User: The target is a xylose isomerase-like TIM barrel domain-containing protein from Bacteroidota.

Target sequence: MNRKAFLKTSLLAGGALLSGGAAFPAKPAAKAVPFKMKFSPEFGIFADVAGKDVADQIRWGYDNGFRAWENTYLIRRPVEEQEKISQTIQKLGMEFGQFVGVFSFDKATFAGRDQEAREKVLADMRASVEVAKRMNTKIIHNVLGKADPNLPWDFQMANAIELLKRAADIYEPHGMVMVMESMNHKINHAGMFLHTIPQAYALAKGAGSPSVKVLFDFYHVQIQEGNIIPTLDYAWDEIAYFQIGDTPGRNEPTSGEVNFKNVLQHIYDKGYRGFVGMEHGTSKPGKEGELLTLEAYRSIDPR

Starting binder: MYDDLSEADKDSFDDFLGKLLFNGDLKKVGLDPDSDIDPDNMTPEELEAALRAFKEVMAKKGLEADQ

Here is the predicted structure of the unmutated complex.
Amino acid sequence: MNRKAFLKTSLLAGGALLSGGAAFPAKPAAKAVPFKMKFSPEFGIFADVAGKDVADQIRWGYDNGFRAWENTYLIRRPVEEQEKISQTIQKLGMEFGQFVGVFSFDKATFAGRDQEAREKVLADMRASVEVAKRMNTKIIHNVLGKADPNLPWDFQMANAIELLKRAADIYEPHGMVMVMESMNHKINHAGMFLHTIPQAYALAKGAGSPSVKVLFDFYHVQIQEGNIIPTLDYAWDEIAYFQIGDTPGRNEPTSGEVNFKNVLQHIYDKGYRGFVGMEHGTSKPGKEGELLTLEAYRSIDPR
Amino acid sequence: MYDDLSEADKDSFDDFLGKLLFNGDLKKVGLDPDSDIDPDNMTPEELEAALRAFKEVMAKKGLEADQ
Repeated sequence: MNRKAFLKTSLLAGGALLSGGAAFPAKPAAKAVPFKMKFSPEFGIFADVAGKDVADQIRWGYDNGFRAWENTYLIRRPVEEQEKISQTIQKLGMEFGQFVGVFSFDKATFAGRDQEAREKVLADMRASVEVAKRMNTKIIHNVLGKADPNLPWDFQMANAIELLKRAADIYEPHGMVMVMESMNHKINHAGMFLHTIPQAYALAKGAGSPSVKVLFDFYHVQIQEGNIIPTLDYAWDEIAYFQIGDTPGRNEPTSGEVNFKNVLQHIYDKGYRGFVGMEHGTSKPGKEGELLTLEAYRSIDPR
Repeated sequence: MYDDLSEADKDSFDDFLGKLLFNGDLKKVGLDPDSDIDPDNMTPEELEAALRAFKEVMAKKGLEADQ
């Protein structure tokens, strides 16, 4: 991607006057200072300020300092649209983060005994490799499914680890990483198997693969466990992706109780340079809420 | 009704469904929490409930679904 096309004209009003022709001064890049953290919005989070067209949102994000995107439900988009999104991101020198390959919410799959359901999960993972190539990403987000209340915990852990090792066989040849997210079962996801970071850490260690890692969602961890910094420090070597949502309300940072400025500075100082997904709503409606969101991310970006 | 949406509005609606799933909010819009939320597989009643909720969210954000 040739980003120099946006900056090829060096110009000041004085230069345009001296040239004597139709000058096309370079767009100022001063207001597009990139965030230090690789914040990755979901498409739609800035639709009021940027419009419904995803390419317009990507360009708006670029102009406002974003250099990455994510899209949880990407696979529902037609292939040609996926290709256009990927091309737009690449032309601007941006990156694409996670999309979901396995939407296992309704039954036990990883934790359970249903071999047909488990083989379907593996088929979906294989299909996700082609989507990841199309999007020029190495990250796939897979949901592990419900607990099996009729199996003891340790058998469920063993079943999940067995399937995660098979997932590693799918992703390792491509240098790809699946991430698995702990989801709180107190408010949002009653019955979900994977709901704590210590559990995710044990699963990742059990799989023993660079292609099976943890997605640390601050919203879910705060609701389920708290103790955010000591917990992420313990699990550090298995975390490959973070997501932001404040609590209460699951809205932009600064709208709730989590000290994101301190937490993000901490992970940045530890050397984290990967994606930080923006999976939340806005505390105010319309353009006001979206501009407040942008301001919030500026305020929490590491020094 | 889904088929009448523009491609951009279909994308926004599909992302809205994904958000409902990932937020655990299916029941709040009248959907079975264990529902397959693929627009191609939803019953007309489920799809209408989801579309109604989507249009309410779009109105609050200052966006209207095109017909």

All structures and effects on binding here are computed, not measured.

Does K61R in the binder give the target a stronger partner than the starting design?

Expert: No, a roughly equivalent one is predicted. Lys61, in helix 3, forms a salt bridge with the target's Glu290. Arginine keeps it, adding another to Asp48 and a hydrogen bond to the Gly44 backbone. These bring no clear benefit, so the starting design stays.

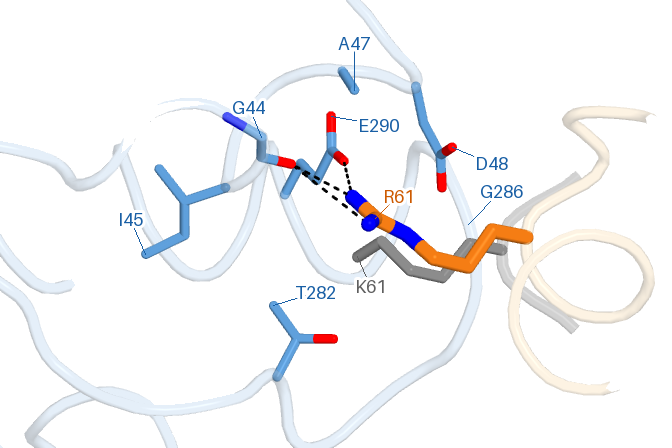
K61R beside target Gly44, Asp48 and Glu290, with the old side chain gray, the new one orange and target residues blue. The close-ups each come from a single predicted structure, whose polar contacts are dashed; the description keeps to bonds found in a majority of the models.

User: Evaluate F22Y+P39Y: better binder, worse binder, or equivalent?

Expert: A far worse binder, by prediction. Phe22, in helix 1, nestles among target residues including Val100, Phe103, Phe105, Val143 and Met183, while Pro39, in a loop, rests against target Arg76. The variant cannot be placed reliably. Burying a hydroxyl in that greasy pocket may be costly, but neither substitution is tested alone.

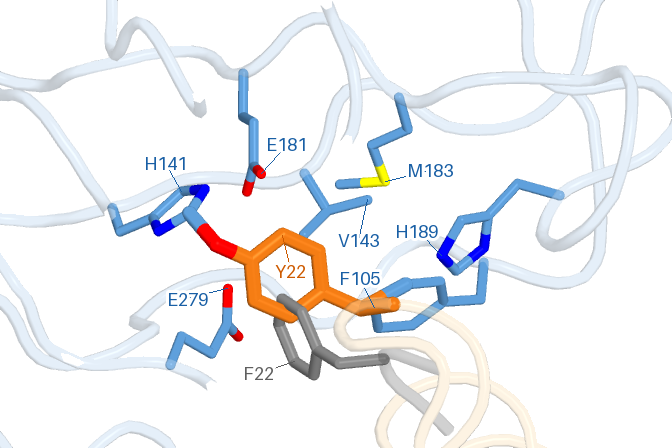
F22Y among target Phe105, His141, Val143 and Met183.

User: What is the impact of K19F on binding strength?

Expert: Predicted strength falls sharply. Lys19, in helix 1, only grazes target His280, and the variant has no dependable bound structure, so the contacts don't explain the loss.

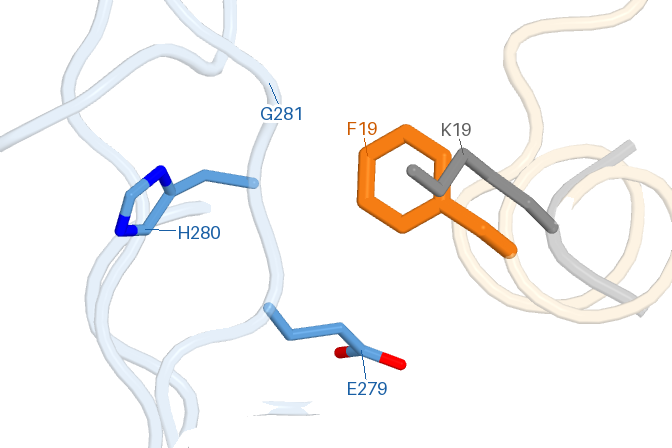
K19F near target Glu279, His280 and Gly281.

User: Could N23L cost the binder some of its grip?

Expert: Yes, the modelled grip loosens. Asn23, at the end of helix 1, hydrogen-bonds to target Arg250 and, through its backbone, to Asn188. Leucine's placement is uncertain. Its side chain cannot hydrogen-bond, and it may offer nothing in exchange.

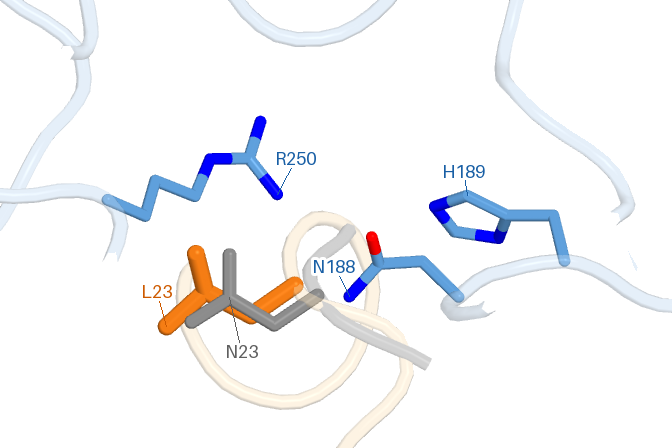
N23L beside target Asn188, His189 and Arg250.

User: Is the L63K variant an improvement over the best design so far?

Expert: No, it's predicted to be a large step backward. Leu63, in the loop after helix 3, lies against target Ala47. No convincing binding arrangement emerges with lysine, whose charge probably suits this small nonpolar contact poorly.

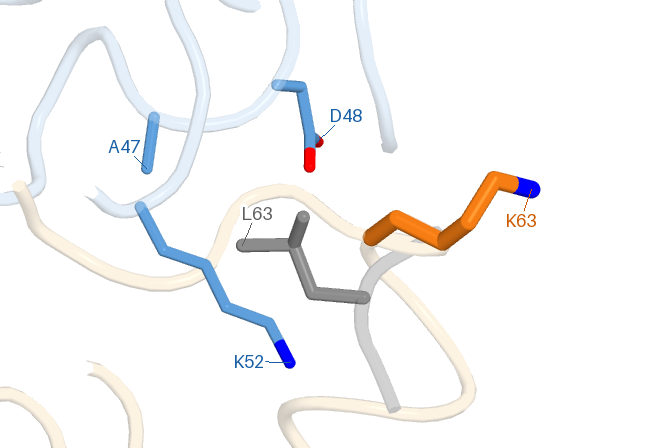
L63K laid onto the earlier design's pose, near target Ala47, Asp48 and Lys52.

User: Does E7D+D9Q give the target a stronger partner?

Expert: No, a much weaker one is expected. In helix 1, Glu7 sits near the target's like-charged Glu81, and Asp9 forms a salt bridge with target Lys52. The new contacts are uncertain, but Asp7 remains negative while Gln9 lacks the charge for that bridge. Either substitution could be responsible.

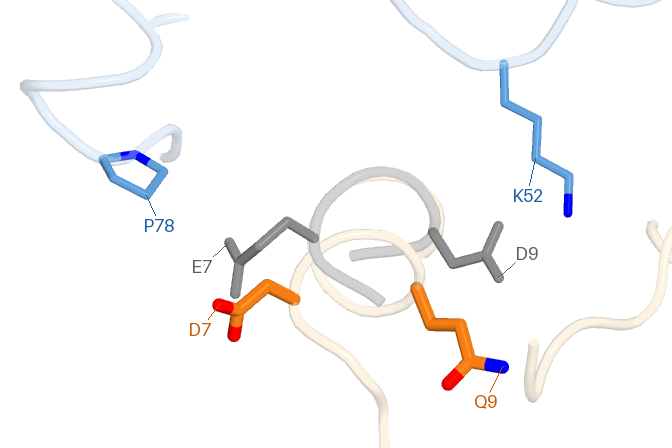
E7D+D9Q with target Lys52 and Pro78.

User: How does D14I rate: better, worse, or equivalent?

Expert: Better, according to the prediction. Asp14, in helix 1, lies against target Tyr73 and Arg76, forming a salt bridge with the latter. Isoleucine gives up the bridge but touches both residues and Arg77, suggesting that the ring and the arginines' carbon stems welcome a nonpolar neighbour.

Elsewhere, the binder's Leu17, Asp34 and Asp38 gain packing against target Tyr73, Asp106 and Arg76, respectively. Its Tyr2 and Pro39 lose contact with Arg76, and its Phe22 with target His141. This variant becomes the best design so far.

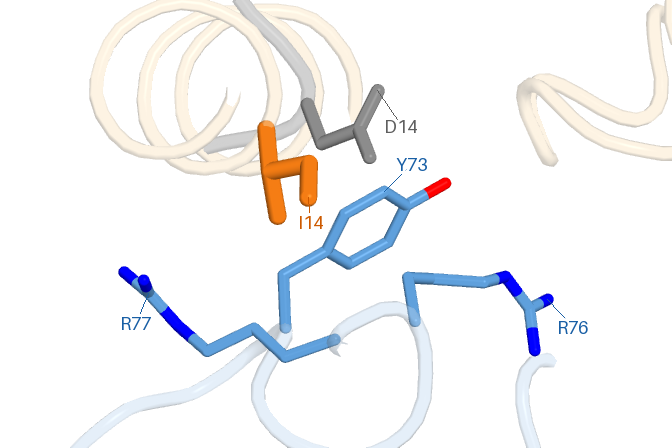
D14I beside target Tyr73, Arg76 and Arg77.

User: What does adding I37P+K61R do to binding strength?

Expert: Computed strength increases. At loop position 37, proline keeps the backbone hydrogen bond to target Tyr73 but loses isoleucine's packing there. Lys61 pairs with target Asp48 in the preceding design, whereas arginine packs against Asp48, bridges to both it and Glu290, and bonds to the Gly44 backbone. The binder's Asp36 also gains contacts with target Tyr73, Arg76 and Phe103.

Proline may steady the loop in a useful shape. K61R alone is neutral, but only in the starting design has that been checked, so the credit belongs to the pair. Both carry forward.

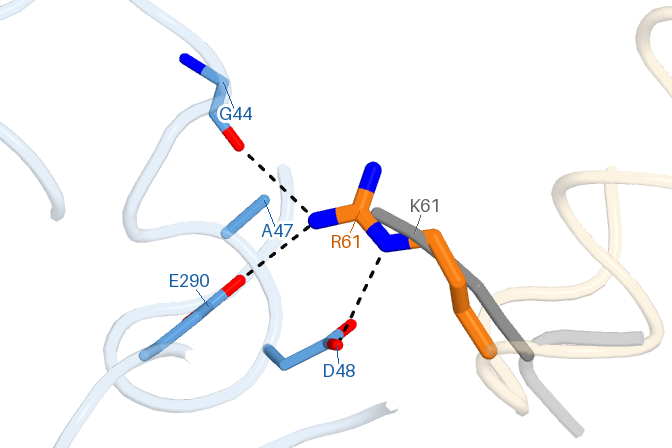
K61R near target Gly44, Ala47, Asp48 and Glu290.

User: Could F22L loosen the binder's grip?

Expert: Yes, the predicted grip loosens greatly. Leucine still touches target Thr72 and Phe105 and keeps the backbone bond to His189, but it loses Val100, Phe103, Val143, Met183 and the backbone bond to Arg250. It appears too small to fill the pocket that phenylalanine occupies.

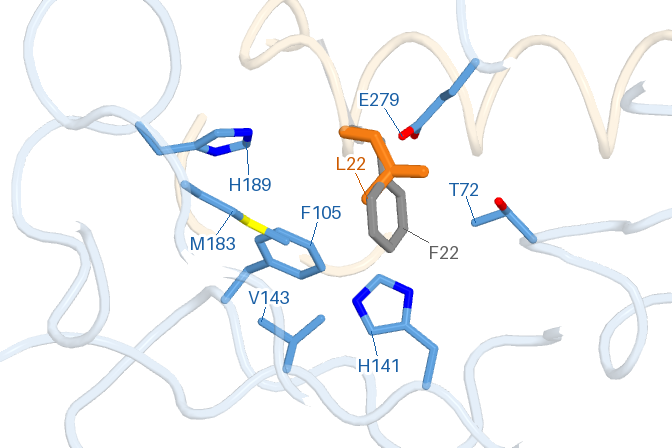
F22L among target Thr72, Phe105, Val143 and Met183.

User: Is G24L an improvement over the best design so far?

Expert: No, it's a major setback in the prediction. Gly24, just past helix 1, only brushes target Asn188 and His189, and the variant's position on the target is unresolved. The contacts give no clear cause, though the loop may need glycine's small size or flexibility.

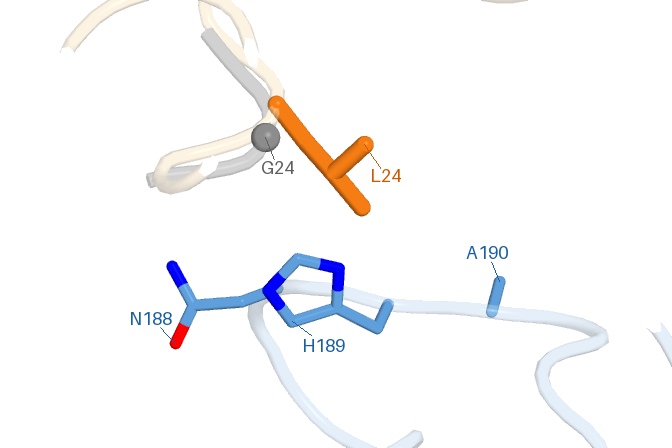
G24L near target Asn188, His189 and Ala190.

User: Would D15V give the target a stronger partner?

Expert: No, a far weaker one is predicted. Asp15, in helix 1, hydrogen-bonds to target Asn71 and forms a salt bridge with Arg77. Valine's side chain can do neither, and no trustworthy complex emerges. Unlike neighbouring position 14, this one seems to need its polar partners.

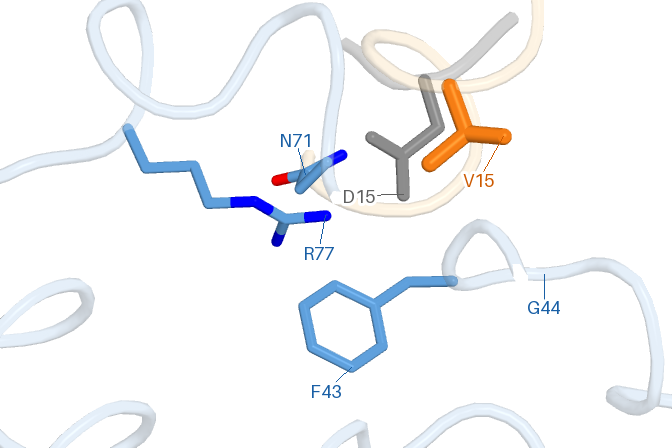
D15V beside target Phe43, Asn71 and Arg77.

User: Evaluate D36S: better binder, worse binder, or equivalent?

Expert: A better binder, as modelled. In the binder's loop, Asp36 hydrogen-bonds to target Tyr73, bridges to Arg76 and touches Phe103. Serine keeps the Phe103 contact and trades the others for side-chain and backbone hydrogen bonds to Arg76.

The binder's Pro37 also gains a backbone bond to Arg76, while its Ile14 and Leu21 pick up packing against target Arg77 and Phe103, respectively. The smaller residue may let the loop settle more snugly. D36S is kept.

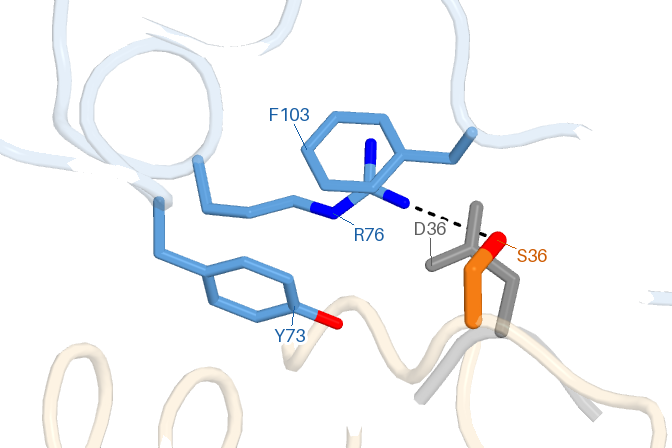
D36S with target Tyr73, Arg76 and Phe103.

User: How does N23F affect binding strength?

Expert: Predicted strength is essentially unaffected. Phenylalanine keeps the backbone bond to target Asn188 and replaces the hydrogen bond to Arg250 with packing against Arg250, Glu279 and His280. Its broad ring may repay the lost bond in a way leucine does not. With no clear gain, Asn23 stays.

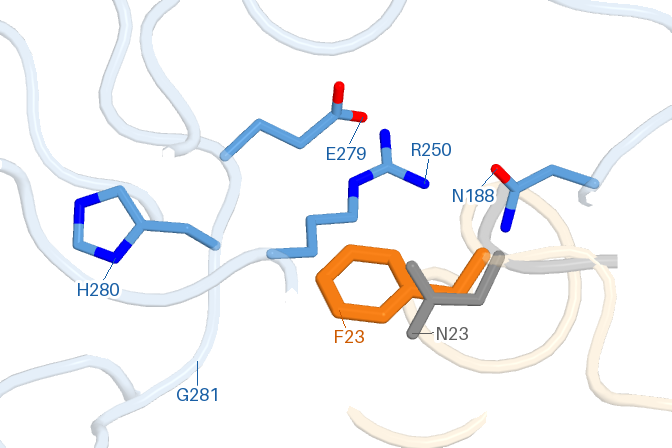
N23F near target Asn188, Arg250, Glu279 and His280.

User: Could L17V+L21I cost the binder some grip?

Expert: Yes, the computed grip is much looser. In helix 1, Leu17 touches target Tyr73, and Leu21 touches Tyr73, Phe103 and Phe105. Val17 makes no consistent contact, and Ile21 reaches only Phe105. The binder's Ile14 also loses its packing against target Arg77, and its Phe22 the backbone bond to Arg250. Side chains that branch next to the backbone may fit this aromatic patch poorly, though the two effects cannot be separated.

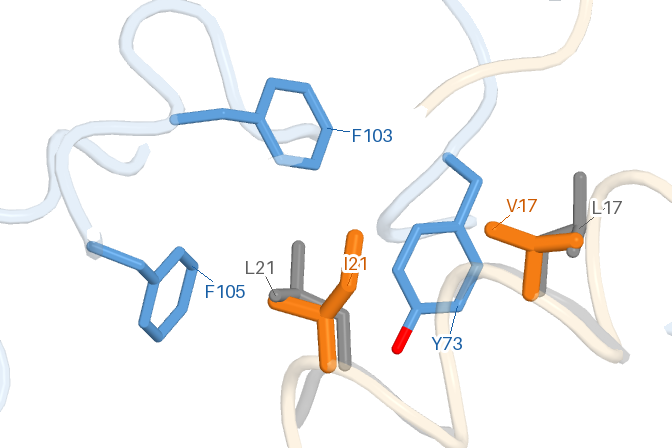
L17V+L21I beside target Tyr73, Phe103 and Phe105.

User: Which design is best overall?

Expert: The one carrying D14I+D36S+I37P+K61R, which is predicted to bind far better than the start and has a confidently modelled interface.

Its sequence: MYDDLSEADKDSFIDFLGKLLFNGDLKKVGLDPDSSPDPDNMTPEELEAALRAFKEVMAKRGLEADQ

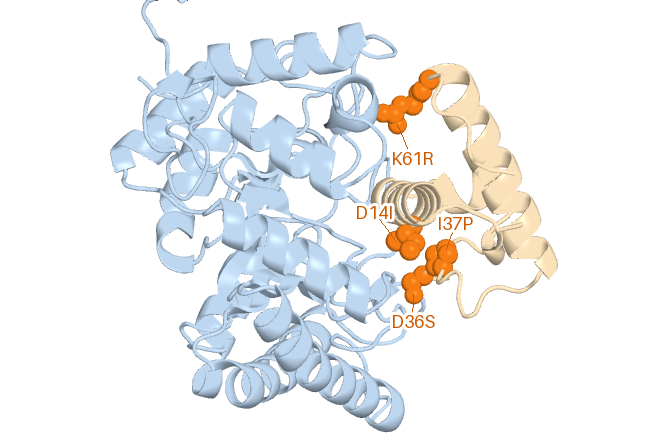
The whole final complex, with the target pale blue, the binder pale orange and side chains that differ from the start as orange spheres.

User: What does this target want from a binder?

Expert: The predictions favor a nonpolar face on helix 1. Phe22 fills the target's hydrophobic pocket, while Ile14, Leu17 and Leu21 together cover target Tyr73, Phe103 and Phe105. Acidic residues flank that face, with Asp15 and Asp11 facing target Arg77, and Asp9 facing Lys52.

Beyond that helix, they favor a small hydrogen-bonding Ser36 against target Arg76, Pro37 in combination with Arg61 near target Asp48 and Glu290, and nonpolar Leu63 against target Ala47. Binder position 23 accepts asparagine or phenylalanine, but fares worse with leucine.

They argue against shrinking the binder's Phe22, making Asp15 nonpolar, putting lysine at 63, or placing bulky hydrophobic residues at 19 or 24. The pairs F22Y+P39Y, E7D+D9Q and L17V+L21I are also disfavored. A salt bridge is not always worth keeping: at positions 14 and 36, predicted binding improves when one to target Arg76 gives way to packing or hydrogen bonds.